The target, a PIN domain-containing protein from Kyrpidia spormannii: MTRLWCLDTNVLVSGLVFQGPEQVLIRPLQHYREPILWFPTLESELQEVLARKFELTDVDWPSVFPRGTRMVVPEAPPDLIKQAIEDLRDPKDGPILAAARFYKADFLVTGDRDLLVLAPMEKTLRILTTKEVSCQNLGQDIACNHEIPPGPYNPSRRPADPQG

The starting design, a 76-residue minibinder: SQEEPFQEFLNKVGPLGKTLLDRPIITDFTPEKEAIYEEGKRVIDEIMAIEGDSEEAKKQRRALKGKLAELIKKLQ

The two are predicted to dock like this:
Amino acid sequence: MTRLWCLDTNVLVSGLVFQGPEQVLIRPLQHYREPILWFPTLESELQEVLARKFELTDVDWPSVFPRGTRMVVPEAPPDLIKQAIEDLRDPKDGPILAAARFYKADFLVTGDRDLLVLAPMEKTLRILTTKEVSCQNLGQDIACNHEIPPGPYNPSRRPADPQG
Amino acid sequence: SQEEPFQEFLNKVGPLGKTLLDRPIITDFTPEKEAIYEEGKRVIDEIMAIEGDSEEAKKQRRALKGKLAELIKKLQ
Repeated sequence: MTRLWCLDTNVLVSGLVFQGPEQVLIRPLQHYREPILWFPTLESELQEVLARKFELTDVDWPSVFPRGTRMVVPEAPPDLIKQAIEDLRDPKDGPILAAARFYKADFLVTGDRDLLVLAPMEKTLRILTTKEVSCQNLGQDIACNHEIPPGPYNPSRRPADPQG
Repeated sequence: SQEEPFQEFLNKVGPLGKTLLDRPIITDFTPEKEAIYEEGKRVIDEIMAIEGDSEEAKKQRRALKGKLAELIKKLQ
């Protein structure tokens, strides 16, 4: 039903500072209450990049991502981070890959080629670009579908929907 | 005098100036807006790719943020 999304730092930065394709991705997730995986390394990296490269400080994450959007969880276990790093050319992506695997995210959205090349090897995790998520209509996706706003198309457990 | 800090600019006009839930879901992708979206993403990628805290790196990022601010204004 509800899908779990993992977004890399670049996707989040882009969606926060610019009204572009990444914001088009993030807005429907919030509207339909599809959670975004949120863990300490992600938050720290995001805060550092925003402060250092964009001079944006004191971001209030609960105001930017209201309750029901961030799935706040502990860091993935260290041994799983080490295992993830062994699949990667750049160890900086270890924590996010480990978190996506450990918490069983449905999607890892990234433009990073080092992560994208792993997509065929992942059995349940889908590693995609922002454009691929949008254009593949994944889960009432997202921006390429003219029936935006997307949301789960499985209405039987949702209150509200008139049949139709 | 100095140019407006990028944070103050974004607080006034950018996505962080409103919560994401207060904005309408974007549903119109015109060719004109698509070109702006692609250029904005390219500028963000360039900012992200500049490493370090040297004065040259800061100057390069500042110039790119100015370009990004202009693209944001075009979408207003």

The site has a hydrophobic stretch formed by target Leu16, Val17, Phe18 and Phe54, with the charged Arg52, Lys53 and Glu55 beside it. The binder's third and fourth helices cover much of this surface, while its second helix reaches target Gln23, Arg27 and Gln30. Every structure here is predicted, and every verdict on binding is computed from those structures, not measured. Mutations are all in the binder, and each mutant is built from and compared with the baseline, the best design so far.

Due to I47W, the predicted interaction is severely undermined. Binder Ile47, on the third helix, rests against target Lys53 and Phe54, but the tryptophan mutant cannot be placed reliably. The large indole probably does not fit there.

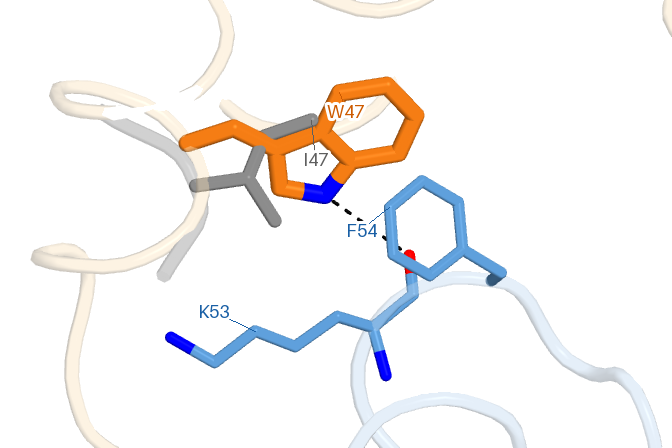
I47W beside target Lys53 and Phe54, with the old side chain in gray, the new one in orange and target residues in blue. These views use one predicted model apiece and draw its polar contacts as dashes; the text follows the consensus of the predictions, so the two can differ.

Applied to the baseline, P15Y, P24S, I25S and Y37H strongly disfavor predicted binding. Binder Pro15 meets target Leu16, binder Pro24 and Ile25 graze target Arg27, and binder Tyr37 lies along target Gln19 to Pro21. The mutant has no dependable pose, and no single mutation can be blamed.

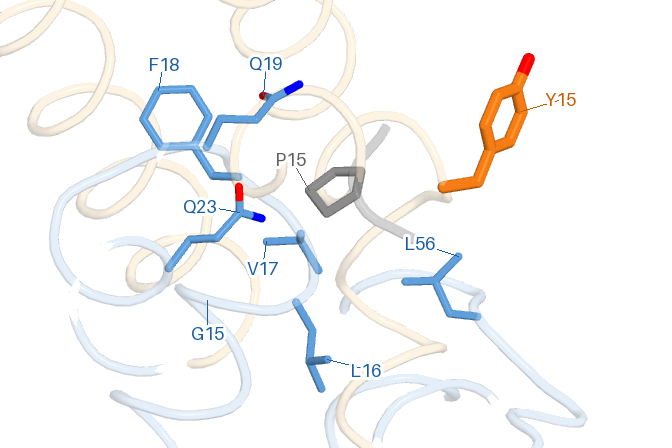
P15Y, overlaid on the baseline pose, near target Leu16, Val17 and Phe18.

Carrying D45Y, the binder is expected to bind less readily. Its third-helix Asp45 hydrogen-bonds to target Asn10, whereas tyrosine only leans against that residue. Binder Lys41 also loses its bond to the same asparagine, and new contacts from binder Arg23 apparently do not compensate.

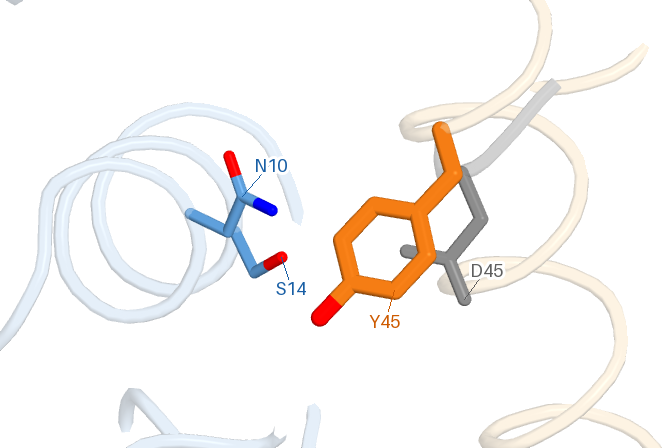
D45Y with target Asn10 and Ser14.

With Q7Y, L20Q, I47D and Q76E applied, modelled binding is greatly reduced. Binder Gln7 and Gln76 contribute little contact, but binder Leu20 nestles among target Gln23, Arg27, Gln30 and Phe65. Making both this leucine and binder Ile47 polar may explain why no credible complex emerges, though the effects are not separated.

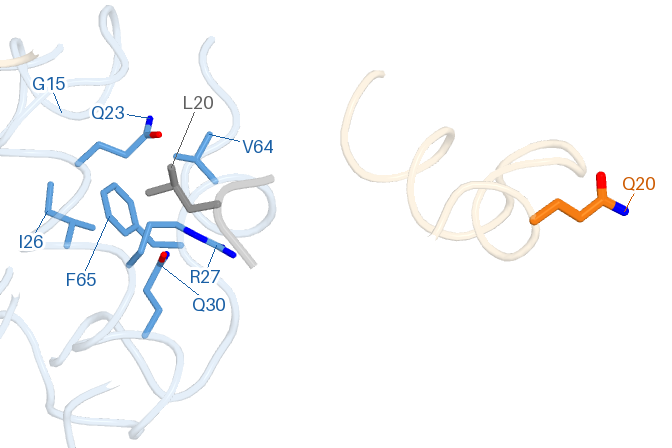
L20Q, overlaid on the baseline pose, among target Gln23, Arg27, Gln30 and Phe65.

After P15I, P24Y, R61N and L68F, the binder is predicted to hold on far more loosely than the baseline does. Two loop prolines go, along with the fourth-helix side chains that meet target Lys53 (binder Arg61) and target Phe18 (binder Leu68). Looser loops or disturbed packing could be responsible, but the mutant's placement is too uncertain to tell.

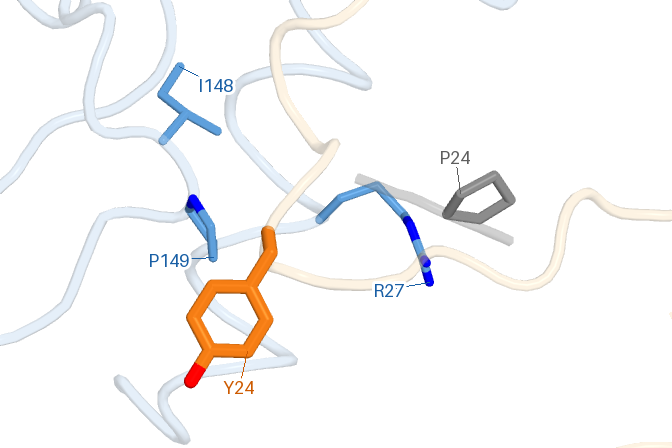
P24Y, overlaid on the baseline pose, near target Arg27, Ile148 and Pro149.

The mutant with K41Q, I47Q, D53N and R61Y is judged far worse in computed binding. Binder Lys41 bonds to target Asn10, binder Asp53 pairs with target Arg52, and binder Ile47 and Arg61 both touch target Lys53. With all these replaced together, no convincing pose is found.

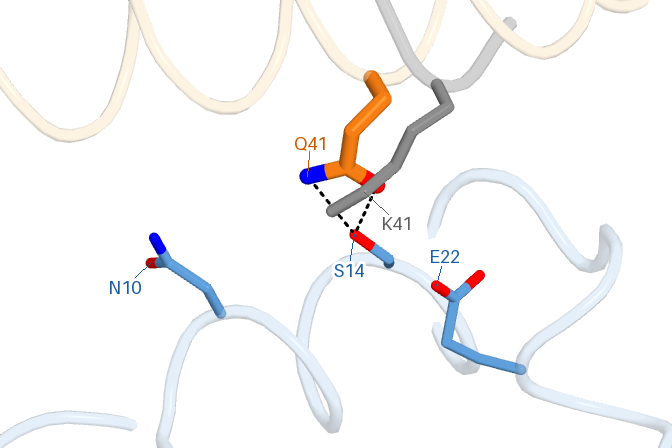
K41Q with target Asn10, Ser14 and Glu22.

Due to I47T, the modelled interaction is weakened. Threonine still reaches target Lys53 and Phe54, although binder Phe29 parts from target Val24. Since a smaller, more polar residue and a much larger one both do worse, binder position 47 seems to need a medium-sized hydrophobic side chain.

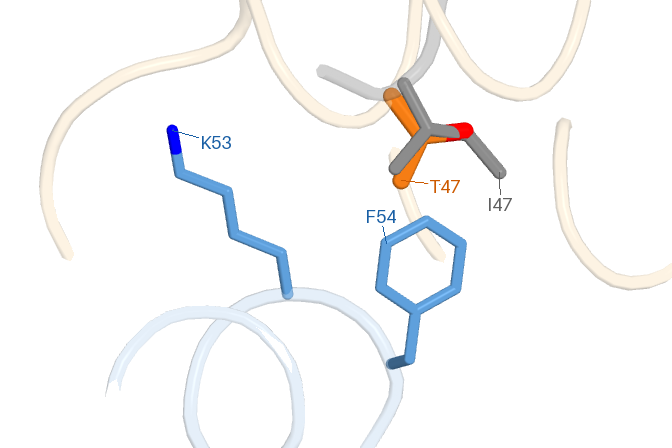
I47T against target Lys53 and Phe54.

Applied to the baseline, L21M, D22E, R61L and K65I are roughly neutral for predicted binding. Binder Met21 keeps target Pro66 as a neighbor, binder Glu22 makes no lasting contact, and binder Leu61 still touches target Lys53. Binder position 65 trades a salt bridge with target Glu55 for packing against target Phe54. Gains and losses may cancel, and the starting design remains the baseline.

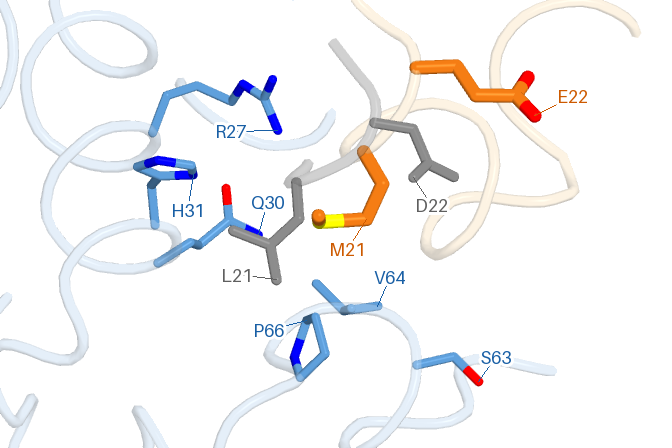
L21M and D22E near target Arg27, Gln30 and Pro66.

Carrying R61K, the binder is expected to bind much less readily. Its Arg61 lies against target Lys53, and although lysine keeps the charge, the mutant finds no trustworthy pose. The contacts do not explain so large a drop, especially as leucine is tolerated in the preceding combination.

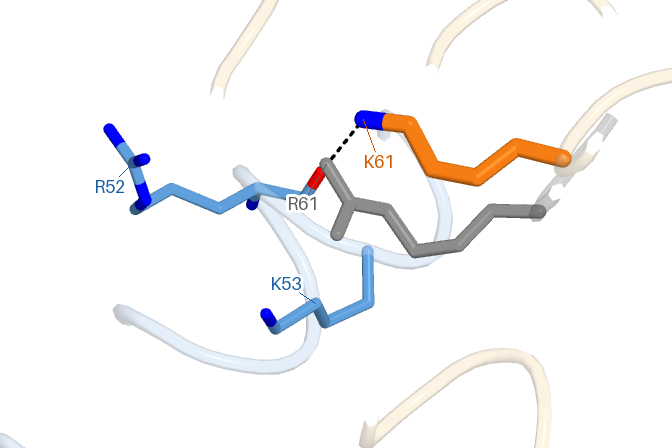
R61K beside target Arg52 and Lys53.

With I50A applied, predicted binding is reduced. Binder Ile50, in the loop after the third helix, has a backbone hydrogen bond to target Lys53, which alanine hardly reaches. The larger side chain may help position the loop, though binder Leu20, Leu21 and Lys41 lose contacts too.

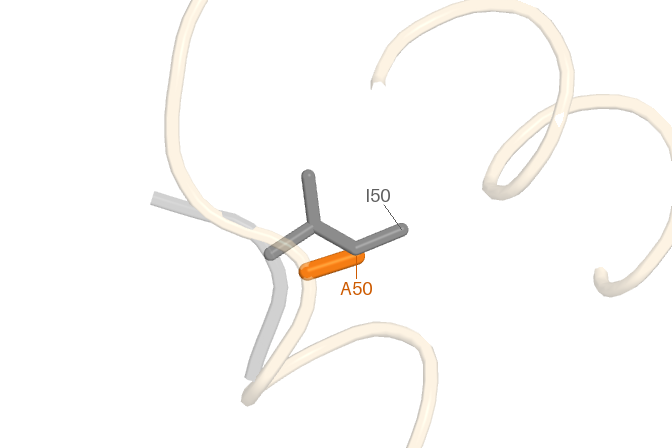
I50A, with no target residue close enough to be drawn.

After D53S, the binder is predicted to hold on more loosely. Its loop residue Asp53 forms a salt bridge with target Arg52, while the short, neutral serine only brushes it. The lost charge pair is the likely cost.

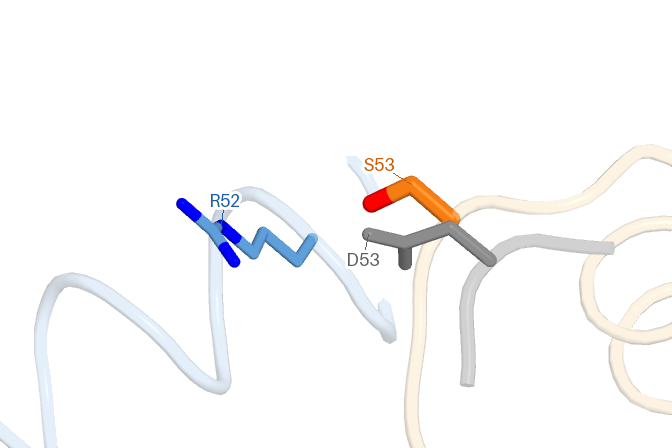
D53S facing target Arg52.

The R61E mutant is judged worse than the baseline in computed binding. Glutamate adds a salt bridge to target Lys53, but the binder shifts, losing backbone hydrogen bonds from its Met48 to target Lys53 and from its Leu20 to target Arg27. An attractive local pairing apparently does not repay the rearrangement.

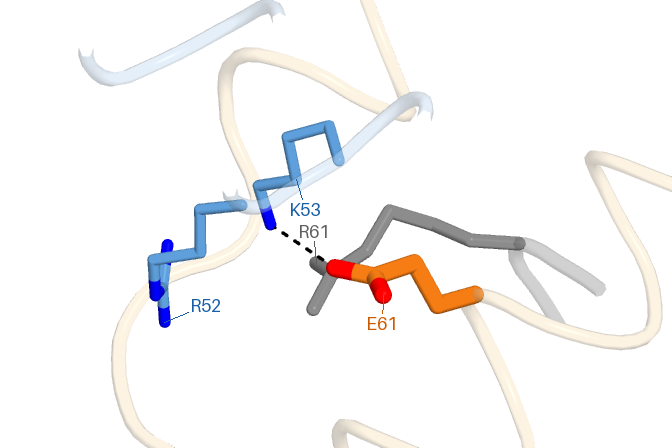
R61E beside target Arg52 and Lys53.

Due to K65L, the predicted interaction is reinforced. Binder Lys65, on the fourth helix, gives up its salt bridge with target Glu55, and leucine settles against target Phe54. Binder Arg61 also gains a hydrogen bond to the backbone of target Arg52. Covering the aromatic ring is plausibly worth more than the charge pair. Isoleucine makes the same trade in the earlier neutral mutant, where its shape or the accompanying mutations may have limited the benefit. K65L joins the baseline.

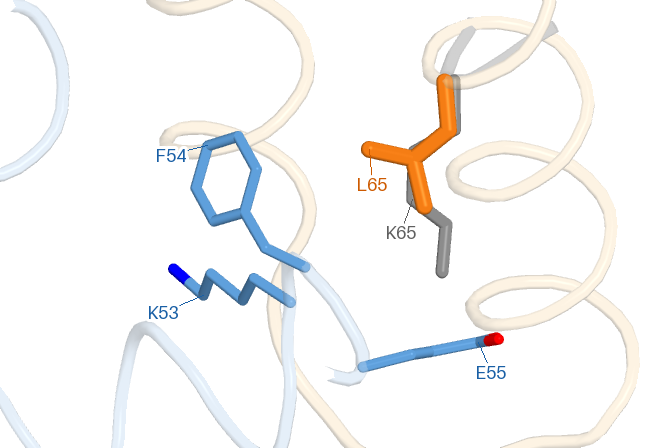
K65L with target Lys53, Phe54 and Glu55.

Applied to this new baseline, I44Y, I50Q, D53S and R62N strongly disfavor predicted binding. Binder Ile44 sits among target Ser14, Val17, Phe18 and Phe54, where tyrosine may be too bulky, while binder Ile50 now only skims target Lys53. The other mutations remove the charges that pair with target Arg52 and Glu55. No reliable pose results, and only D53S is known to be unfavorable alone.

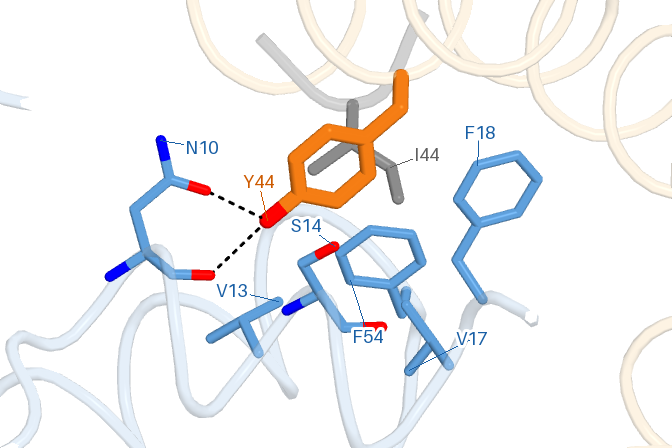
I44Y among target Ser14, Val17, Phe18 and Phe54.

Carrying F6R, L21E, G40A and M48N, the binder is expected to bind far less readily. Its Phe6 and Met48 both cover target Phe54, its Leu21 meets target Ile26 and Gln30, and its Gly40 scarcely reaches target Phe18. Stripping away so much hydrophobic surface may be why the mutant cannot be positioned with confidence.

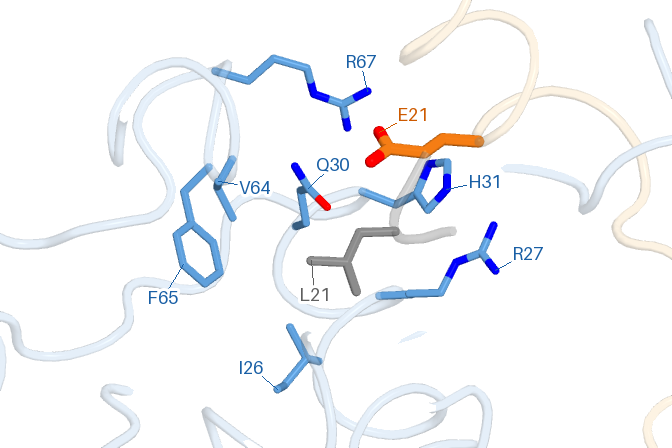
L21E, overlaid on the baseline pose, near target Ile26, Arg27 and Gln30.

With L21D applied, predicted binding is about maintained. Leucine's packing against target Gln23, Ile26 and Gln30 disappears, but aspartate has backbone hydrogen bonds to target Arg27 and Gln30. A hydrophobic side chain therefore seems dispensable here. The baseline keeps its leucine.

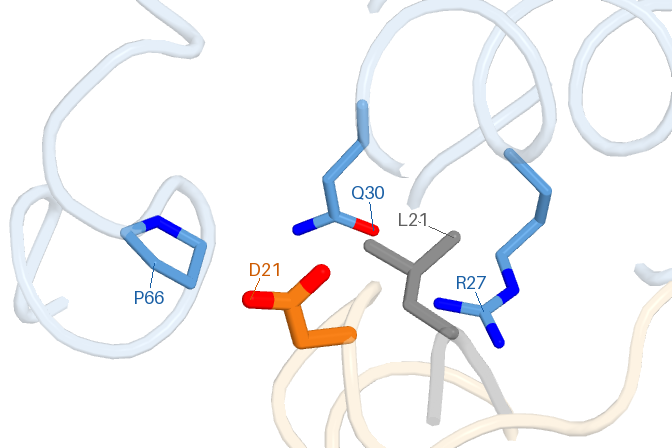
L21D, with the old binder overlaid on the new pose, near target Arg27, Gln30 and Pro66.

After P15N, I26V, Y37L and R42K, the binder is predicted to hold on more tightly than the baseline does. Binder Tyr37 lies over target Gly20 and Pro21, whereas leucine meets target Phe18, a natural partner for an aliphatic side chain. Binder position 26 eases away from target Gln19, and binder positions 15 and 42 have no stable contact before or after. The pose also shifts, bringing binder Phe9 onto target Phe54 and Leu56. Better coverage of both target phenylalanines is a reasonable explanation, but no mutation is tested alone. All four are carried forward.

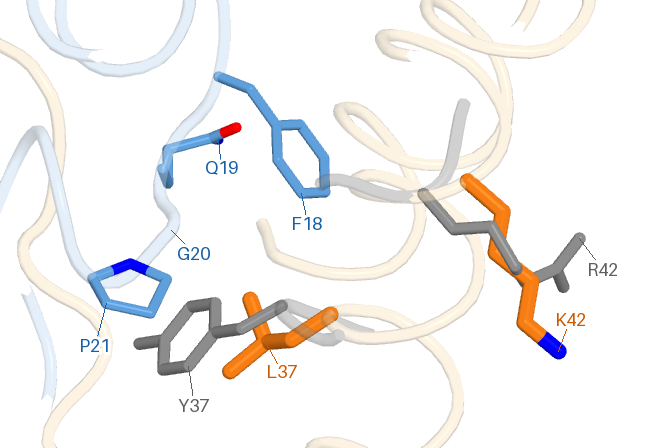
Y37L and R42K, with target Phe18, Gln19, Gly20 and Pro21.

The F6M mutant is judged worse than this baseline in computed binding. On the first helix, both phenylalanine and methionine touch target Glu55, so the local contact does not explain the decline. The cost may lie farther away, where binder Leu71 and Ile72 lose contact with target Phe18 and Gln19, respectively.

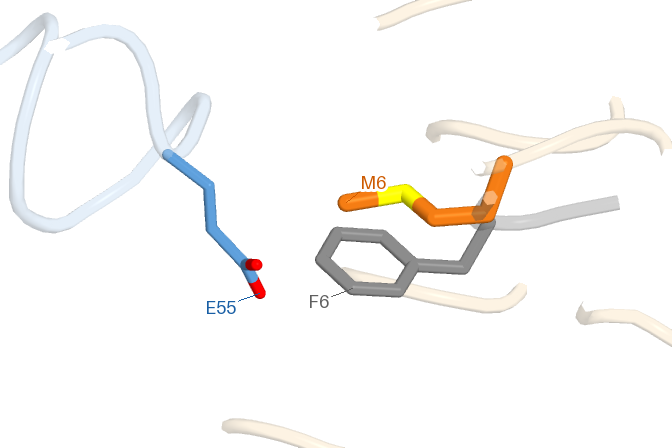
F6M beside target Glu55.

The best design overall carries P15N, I26V, Y37L, R42K and K65L, has a confidently modelled interface, and is predicted to bind far better than the start: SQEEPFQEFLNKVGNLGKTLLDRPIVTDFTPEKEAILEEGKKVIDEIMAIEGDSEEAKKQRRALLGKLAELIKKLQ

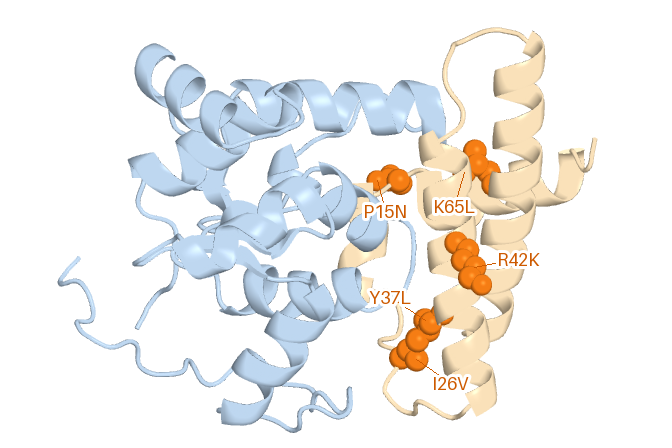
The whole final complex, with the target in pale blue, the binder in pale orange and the side chains that differ from the start as orange spheres.

The predictions favor a binder that surrounds target Phe18 and Phe54 with well-fitted hydrophobic side chains. Binder Leu37, Ile44, Leu68, Leu71, Ile72 and Leu75 serve the first ring, and binder Phe9, Ile47, Met48 and Leu65 the second. Alongside, binder Glu51, Asp53 and Arg62 supply opposite charges for target Lys53, Arg52 and Glu55, respectively. Binder Leu16 and Leu20 extend the packing along the second helix, where position 21 tolerates aspartate.

They also favor keeping binder Phe6, Asp45, Ile50 and Arg61. The changes to avoid in the binder are a bulky or polar residue at position 47, loss of the negative charge at 53, and lysine or glutamate at 61, however conservative or complementary those swaps look.